The target is a GST C-terminal domain-containing protein from Mesangiospermae.

Target sequence: MQKYIAEKVNPDEQYVWARNHIRKGLEALEKLLHDYAGKYATGDEVYLADCFIAPQLYGAIKRFSLDMTPYPLLSRLNEAYNQLPAFVDSAPENQPDTPV

Starting binder: MSEVLRLLERKLPDLAIEAVPIRGPKGDDEEEEKAIDAYQRKAEQALEFAREGKKNSPESDRGLLDYIEENLEMLLRFLRKFRAARR

Here is the predicted structure of the unmutated complex.
């Protein structure tokens, strides 16, 4: 039951701490990827970095409700990843025996 | 905040950042596969560490450890499909 962690309703120090650390990681990735990115993180085809980046974007948005406005490159990548069946099928809600 | 959680918190962004230069720029399939396999093993080790850490962690850490476990499971599912498609 953590479809989004509602900071205003149920604040705690771990939620705030996690959001701050996720933001720092996204900021570092955003800067780094400017030198590598094409359609995907390191070019125009899915490669190793995409496998690590895509789940972090999923978590940042779906679990921590982070504002992606500061990260336009990562936002574009997230949209591209959500068009990939291989990534979409990896999400926990798309596993065969996913509890509700 | 537990030591398990602090270690895992650093490992997730580090794995993503470290993977960026690994593109196979020379087209050496054997060297490339070794690098990919090493990062898959790093992710598998982190997942095992998270699962073991949950057994002894306070309930207050459980939500973040669940998130970390979920992230690594998604990563490994996607990575396995990526590797299968390369063959």
């Amino acid at each position: 039951m953590q479809k989004y962690i509602a900071e205003k309703v149920n604040p705690d120090e771990q939620y705030v701490w996690a959001r701050n650390h996720i933001r720092k990681g996204l900021e570092a990735l955003e800067k780094l990827l400017h030198d590598y990115a094409g359609k995907y993180a390191t070019g125009d085809e899915v490669y190793l970095a995409d496998c690590f980046i895509a789940p972090q974007l999923y978590g940042a948005i779906k679990r921590f409700s982070l504002d992606m406005t500061p990260y336009p490159l990562l936002s574009r990548l997230n949209e591209a990843y959500n068009q990939l069946p291989a990534f979409v099928d990896s999400a926990p809600e798309n596993q065969p025996d996913t509890p509700v | 905040m537990s030591e398990v959680l602090r270690l895992l918190e650093r490992k997730l962004p580090d794995l993503a950042i470290e993977a960026v230069p690994i593109r196979g720029p020379k087209g050496d399939d054997e060297e490339e596969e070794k690098a990919i396999d090493a990062y898959q093993r790093k992710a598998e080790q982190a997942l095992e560490f998270a699962r073991e850490g949950k057994k002894n962690s306070p309930e207050s850490d459980r939500g973040l450890l669940d998130y970390i476990e979920e992230n690594l499971e998604m990563l490994l599912r996607f990575l396995r499909k990526f590797r299968a498609a390369r063959r």

Every structure here is modeled, and every binding outcome is a prediction from those models, not a measurement.

## Round 1: Leu79→Met

In the binder's third helix, Leu79→Met is predicted to be tolerated. Methionine keeps leucine's contact with target Cys51 and adds Phe52, but the first helix loses contacts with target Phe52 and Leu29, perhaps offsetting the gain. The starting design remains the parent sequence, which only an improvement replaces.

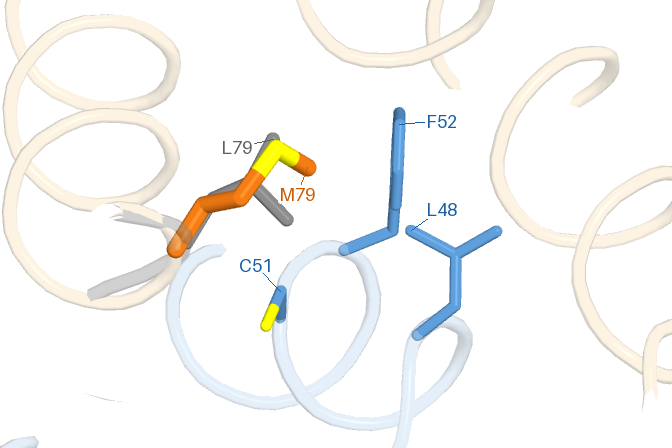
Leu79→Met near target Cys51 and Phe52, with the old side chain gray, the new one orange and target residues blue. Throughout, dashed lines are the polar contacts of just the one model drawn; the text counts only contacts that most of the models share.

## Round 2: Leu15→Met

Predicted affinity holds steady with Leu15→Met in the first helix. Both side chains rest against target Phe52, so these similarly sized hydrophobic residues appear interchangeable here. Leucine stays.

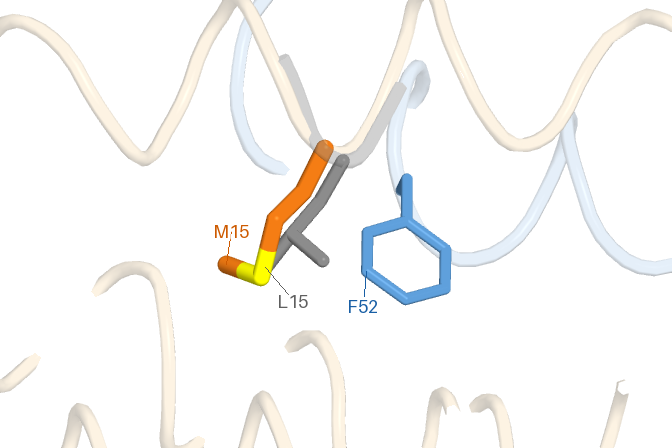
Leu15→Met beside target Phe52.

## Round 3: Glu9→Tyr

Glu9→Tyr, also in the first helix, is predicted to boost binding greatly. Glutamate touches target Trp17 and hydrogen-bonds to His21. Tyrosine gives up that bond but keeps Trp17 and reaches target Ala18, Ile22 and Phe64. An aromatic ring probably suits this largely nonpolar patch better than a carboxylate, which is costly to pull out of water. The variant becomes the parent sequence.

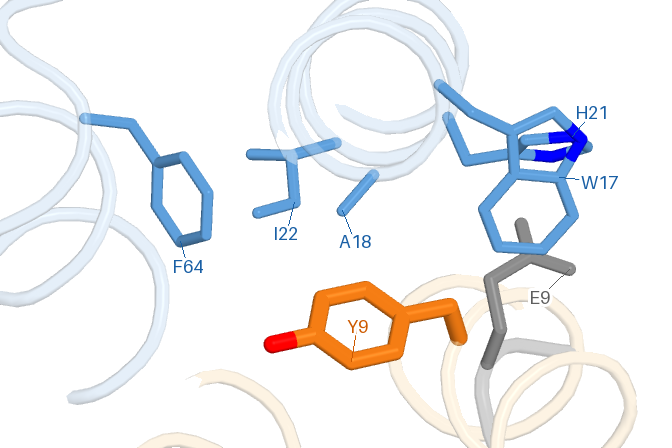
Glu9→Tyr among target Trp17, Ala18, His21, Ile22 and Phe64.

## Round 4: Met1→Pro

At the binder's N-terminus, Met1→Pro leaves predicted binding about the same and is not kept. Proline retains methionine's contact with target Trp17 but not Gln14, and binder Tyr9 loses touch with target Phe64. Neither lost contact seems essential.

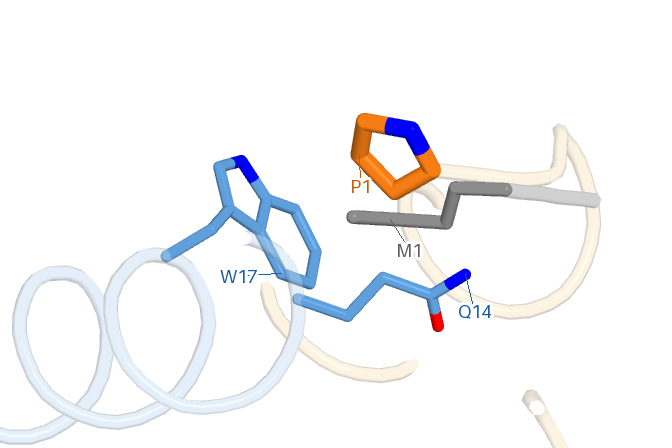
Met1→Pro near target Gln14 and Trp17.

## Round 5: Gly24→Leu

The calculation is indifferent to Gly24→Leu, in the loop after the first helix. Glycine only grazes target Tyr47, whereas leucine leans against it and makes a backbone hydrogen bond. However, binder Glu32 loses its own hydrogen bond to that tyrosine, suggesting an even trade. Glycine stays.

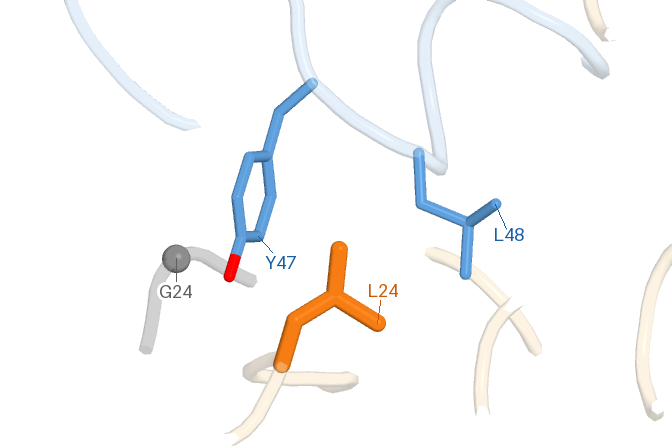
Gly24→Leu near target Tyr47 and Leu48, with the old binder overlaid on the new pose.

## Round 6: Ala19→Pro, Ile22→Val, Met74→Lys, Arg86→Lys

With Ala19→Pro, Ile22→Val, Met74→Lys and Arg86→Lys together, predicted affinity decreases sharply, and the set is dropped. The variant cannot be placed reliably on the target, so its contacts are unknown.

In the parent sequence, Ala19 and Ile22 touch target Leu48, Arg86 is peripheral, and Met74 nestles among target Pro55, Tyr58 and Phe87. Lysine could bury a charge in that pocket, and proline could distort the first helix, but neither effect is isolated.

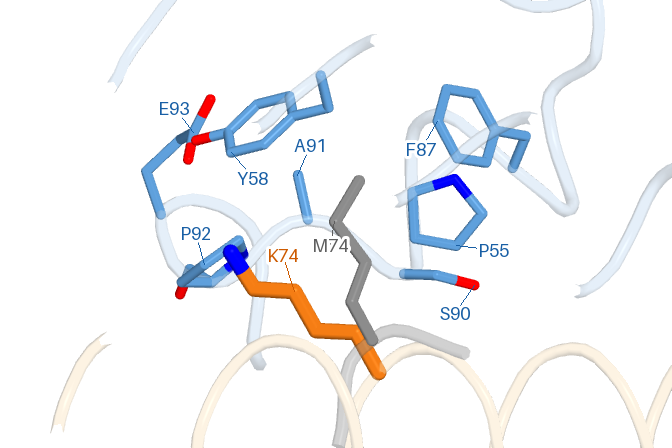
Met74→Lys near target Pro55, Tyr58 and Phe87, with the variant overlaid on the earlier design's pose.

## Round 7: Met1→Gly, Pro13→Lys, Met74→Phe, Leu75→Met

Predicted binding is stronger with Met1→Gly, Pro13→Lys, Met74→Phe and Leu75→Met, and all four enter the parent sequence.

In the third helix, Phe74 keeps methionine's pocket contacts and adds target Pro92, while Met75 keeps target Phe52 and Pro55 and adds Gln56. Binder Lys13 settles against target Gly25, which proline only brushes, and Gly1 lets go of the target. Fuller pocket packing and removing a proline from the first helix could both help, though no single mutation can take the credit.

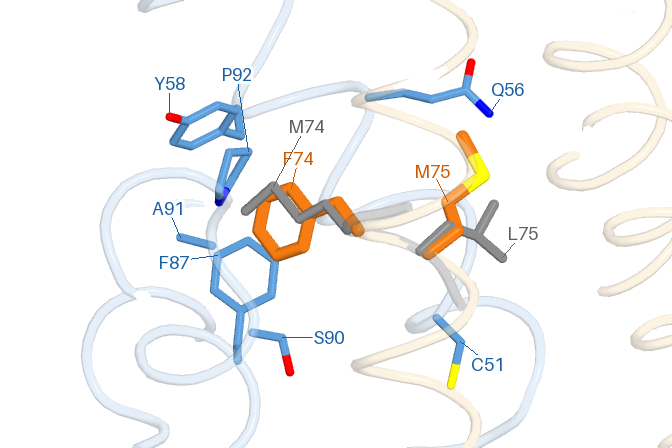
Met74→Phe and Leu75→Met near target Gln56, Tyr58, Phe87 and Pro92.

## Round 8: Val20→Leu

Val20→Leu, late in the first helix, makes little difference to predicted affinity. Leucine keeps valine's contacts with target Leu32 and Tyr36 but loses Leu33, so the extra bulk finds no new partner. Valine stays.

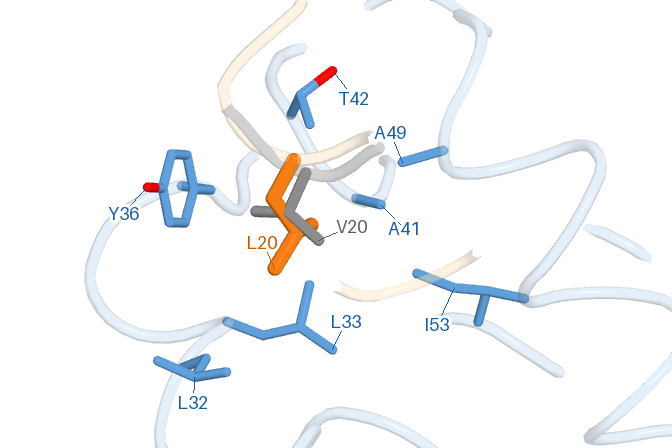
Val20→Leu near target Leu32, Leu33 and Tyr36.

## Round 9: Leu12→Gln, Leu64→Phe, Asn71→Ile, Phe82→Tyr

The combination of Leu12→Gln, Leu64→Phe, Asn71→Ile and Phe82→Tyr is disfavored by the calculation and discarded. Binder positions 12, 64 and 82 keep their partners. In the third helix, Ile71 still touches target Pro55 but cannot reproduce asparagine's hydrogen bond to its backbone. Leaving that backbone unpartnered may be costly, although the other mutations could also contribute.

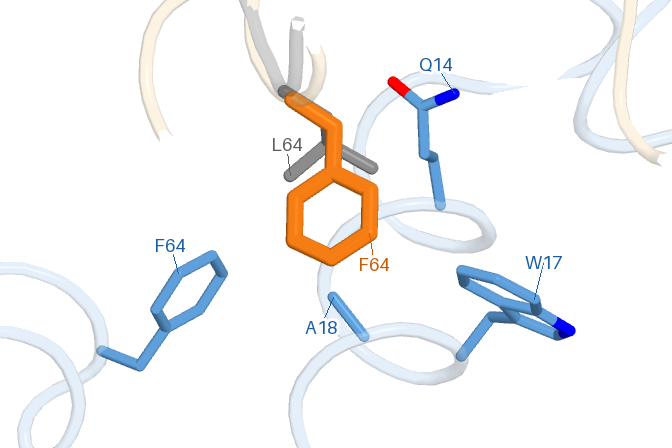
Binder Leu64→Phe among target Gln14, Trp17, Ala18 and Phe64.

## Round 10: Arg6→Asp, Leu15→Phe, Tyr67→Phe, Arg77→Ser

Together, Arg6→Asp, Leu15→Phe, Tyr67→Phe and Arg77→Ser are predicted to diminish binding, so none is kept. Both new phenylalanines preserve the existing contacts. Binder Asp6, however, largely loses target Trp17, and Ser77 hydrogen-bonds to target Ser90 but no longer reaches Gln95. Losing the long arginine side chains is a plausible cause, though unproven.

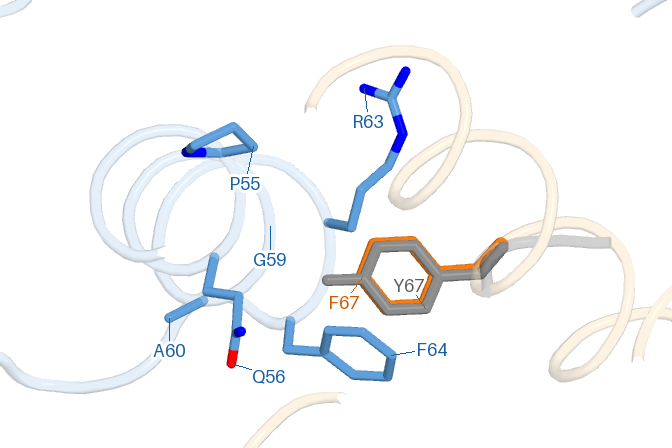
Tyr67→Phe near target Gly59, Arg63 and Phe64.

## Round 11: Phe74→Tyr

Phe74→Tyr is predicted to be tolerated, without a gain. The ring keeps the same pocket contacts, and its hydroxyl adds a hydrogen bond to the backbone of target Phe87. That bond may merely repay the cost of stripping water from the hydroxyl. Phenylalanine stays.

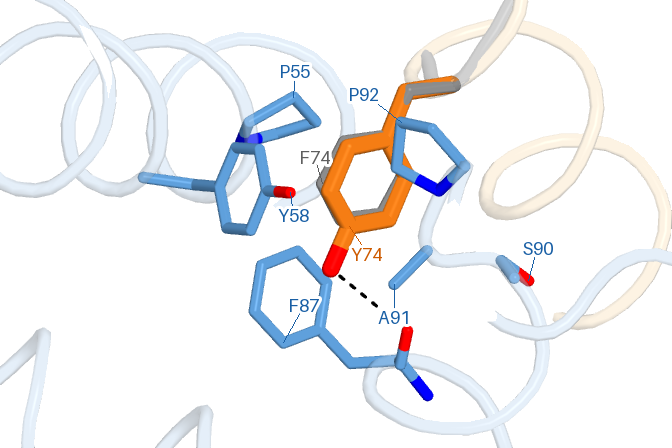
Phe74→Tyr among target Pro55, Tyr58, Phe87 and Pro92.

## Round 12: Ile22→Met

Predicted binding is essentially unchanged by Ile22→Met in the binder's loop. Isoleucine sits against target Leu48, while methionine scarcely reaches it, suggesting that this contact contributes little. The parent sequence stands.

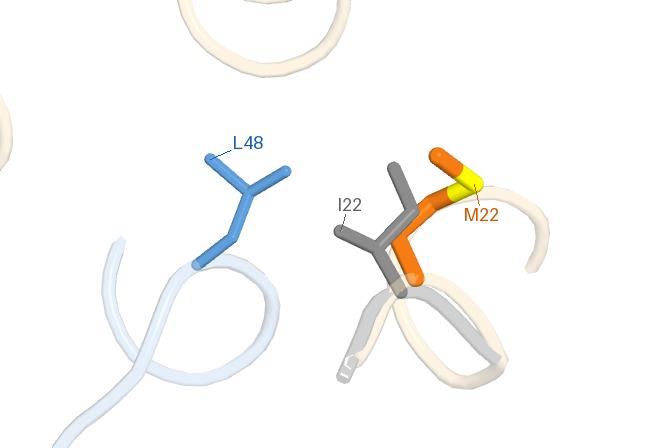
Binder Ile22→Met beside target Leu48.

## Round 13: Arg23→Phe

Next along the loop, Arg23→Phe is neutral in the calculation and is not adopted. Arginine only skims target Tyr47, whereas phenylalanine lies against both it and Thr42. Contacts elsewhere come and go, including a lost hydrogen bond between binder Asp61 and target Gln14, so the changes may cancel.

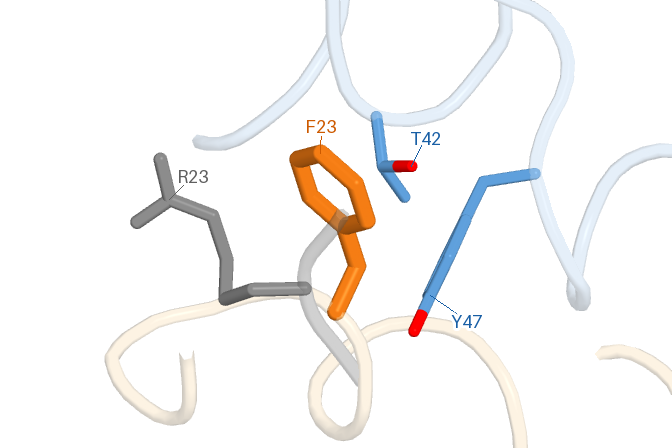
Arg23→Phe near target Thr42 and Tyr47.

## Round 14: Pro25→Lys

Pro25→Lys has no appreciable effect on predicted affinity. This loop proline makes only glancing contact with target Tyr47, and lysine finds no lasting partner, so little seems to be at stake. Proline stays.

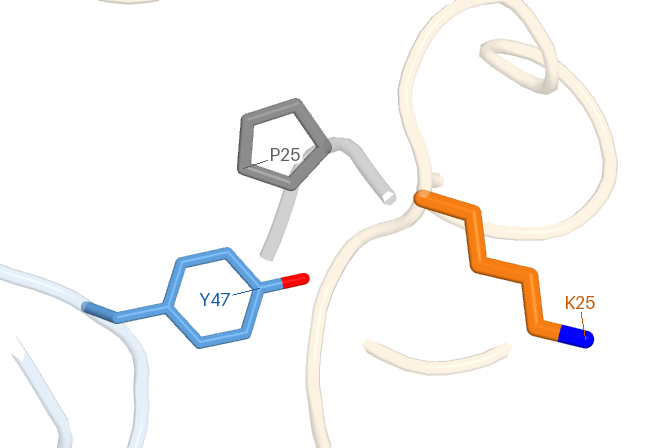
Pro25→Lys near target Tyr47.

## Round 15: Glu32→Met

In the second helix, Glu32→Met is neither favored nor disfavored by the calculation. Methionine rests on target Tyr47, which glutamate now hardly reaches. As in rounds 5 and 13, added contact with this tyrosine brings no predicted benefit, and the mutation is left behind.

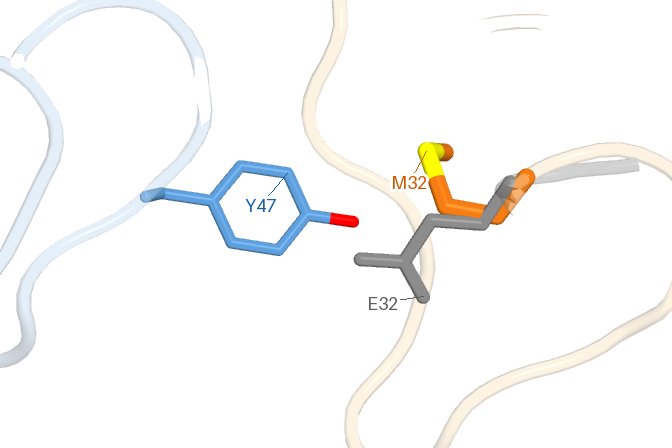
Glu32→Met beside target Tyr47.

## Round 16: Leu64→His

Leu64→His, early in the third helix, is predicted to be tolerated. Histidine keeps target Gln14 and gains Tyr15, but abandons leucine's contacts with target Trp17, Ala18 and Phe64. Its neighbors may compensate: binder Tyr9 picks up target Phe64, and binder Arg6 hydrogen-bonds to target Gln14. Leucine stays.

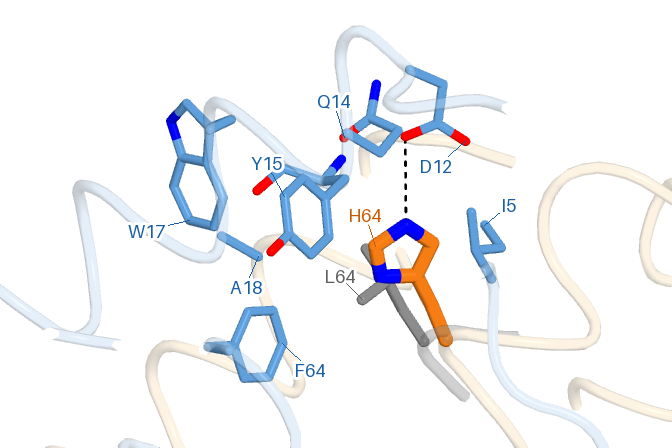
Binder Leu64→His near target Gln14, Tyr15, Trp17 and Phe64.

## Round 17: Lys13→Gln, Pro25→Glu, Tyr67→Asp, Arg87→Gln

Predicted affinity stays level with Lys13→Gln, Pro25→Glu, Tyr67→Asp and Arg87→Gln, so the parent sequence is retained. Binder Gln13 still meets target Gly25, while binder Glu25 and Gln87 have no stable target contact. Asp67 loses tyrosine's contacts with target Gly59 and Phe64 but forms a salt bridge with target Arg63, possibly trading packing for charge pairing.

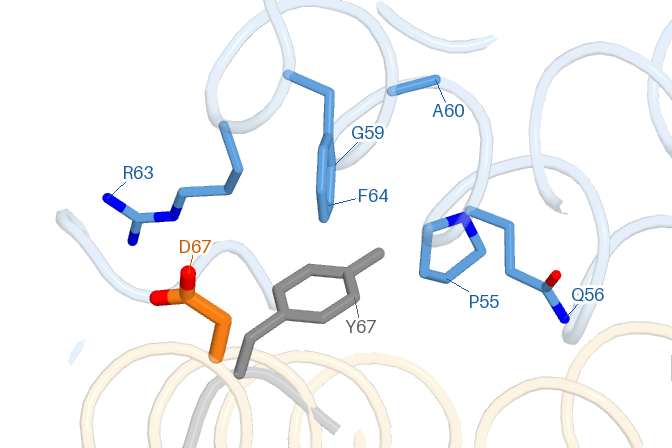
Tyr67→Asp near target Gly59, Arg63 and Phe64.

## Round 18: Leu5→Val, Ala16→Val, Ala43→Leu, Arg77→Glu

Leu5→Val, Ala16→Val, Ala43→Leu and Arg77→Glu are jointly predicted to be highly damaging, and are discarded. Binder Val16 gains target Ile53 and Leu43 presses on target Phe52, but Val5 largely loses target Trp17. Glu77 lacks arginine's hydrogen bond to the backbone of target Ser90, and binder Leu12 loses its backbone hydrogen bond to target Gln56.

The residues replacing the alanines may crowd the interface, and the lost bonds may add to the cost, but these effects cannot be separated.

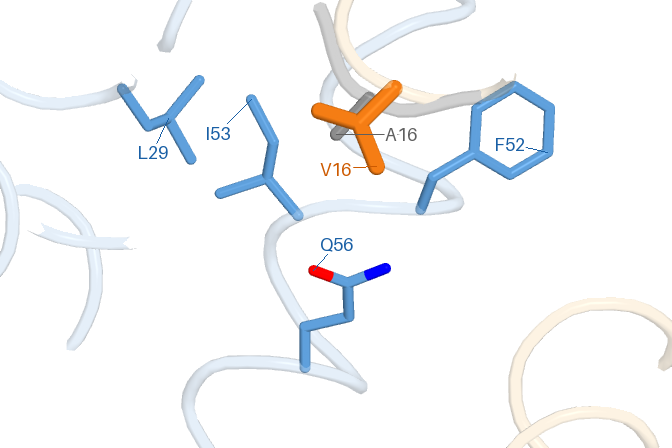
Ala16→Val among target Leu29, Phe52, Ile53 and Gln56.

## What this target wants

The best design comes from round 7 and carries Met1→Gly, Glu9→Tyr, Pro13→Lys, Met74→Phe and Leu75→Met. Its interface is confidently modeled, and its predicted binding is far stronger than the starting binder's.

Final binder: GSEVLRLLYRKLKDLAIEAVPIRGPKGDDEEEEKAIDAYQRKAEQALEFAREGKKNSPESDRGLLDYIEENLEFMLRFLRKFRAARR

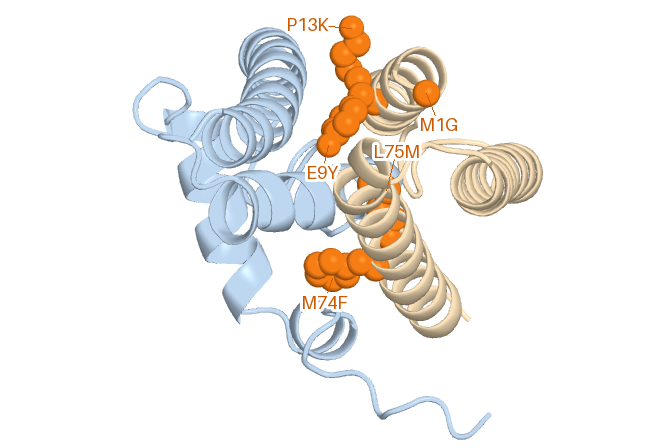
The final complex, with the target pale blue, the binder pale orange and side chains that differ from the start as orange spheres.

The predictions favor a mostly hydrophobic interface carried by the binder's first and third helices. The clearest preference is for tyrosine over glutamate at position 9, against the patch around target Trp17. Position 74 suits phenylalanine or tyrosine in the pocket lined by target Pro55, Tyr58 and Phe87, although the ring's advantage over methionine is never isolated. Nonpolar residues at binder positions 15, 20, 75, 78, 79 and 82 cover the surface around target Leu32, Cys51 and Phe52.

More tentatively, the predictions favor keeping binder Asn71 and Arg77, which hydrogen-bond to the target's backbone, and small residues at 16 and 43. Lysine at 74 and proline at 19 look best avoided. All of this rests on grouped mutations.

Binder positions 64 and 67 accept polar alternatives, while extra contact with target Tyr47 from the loop or second helix offers no predicted gain.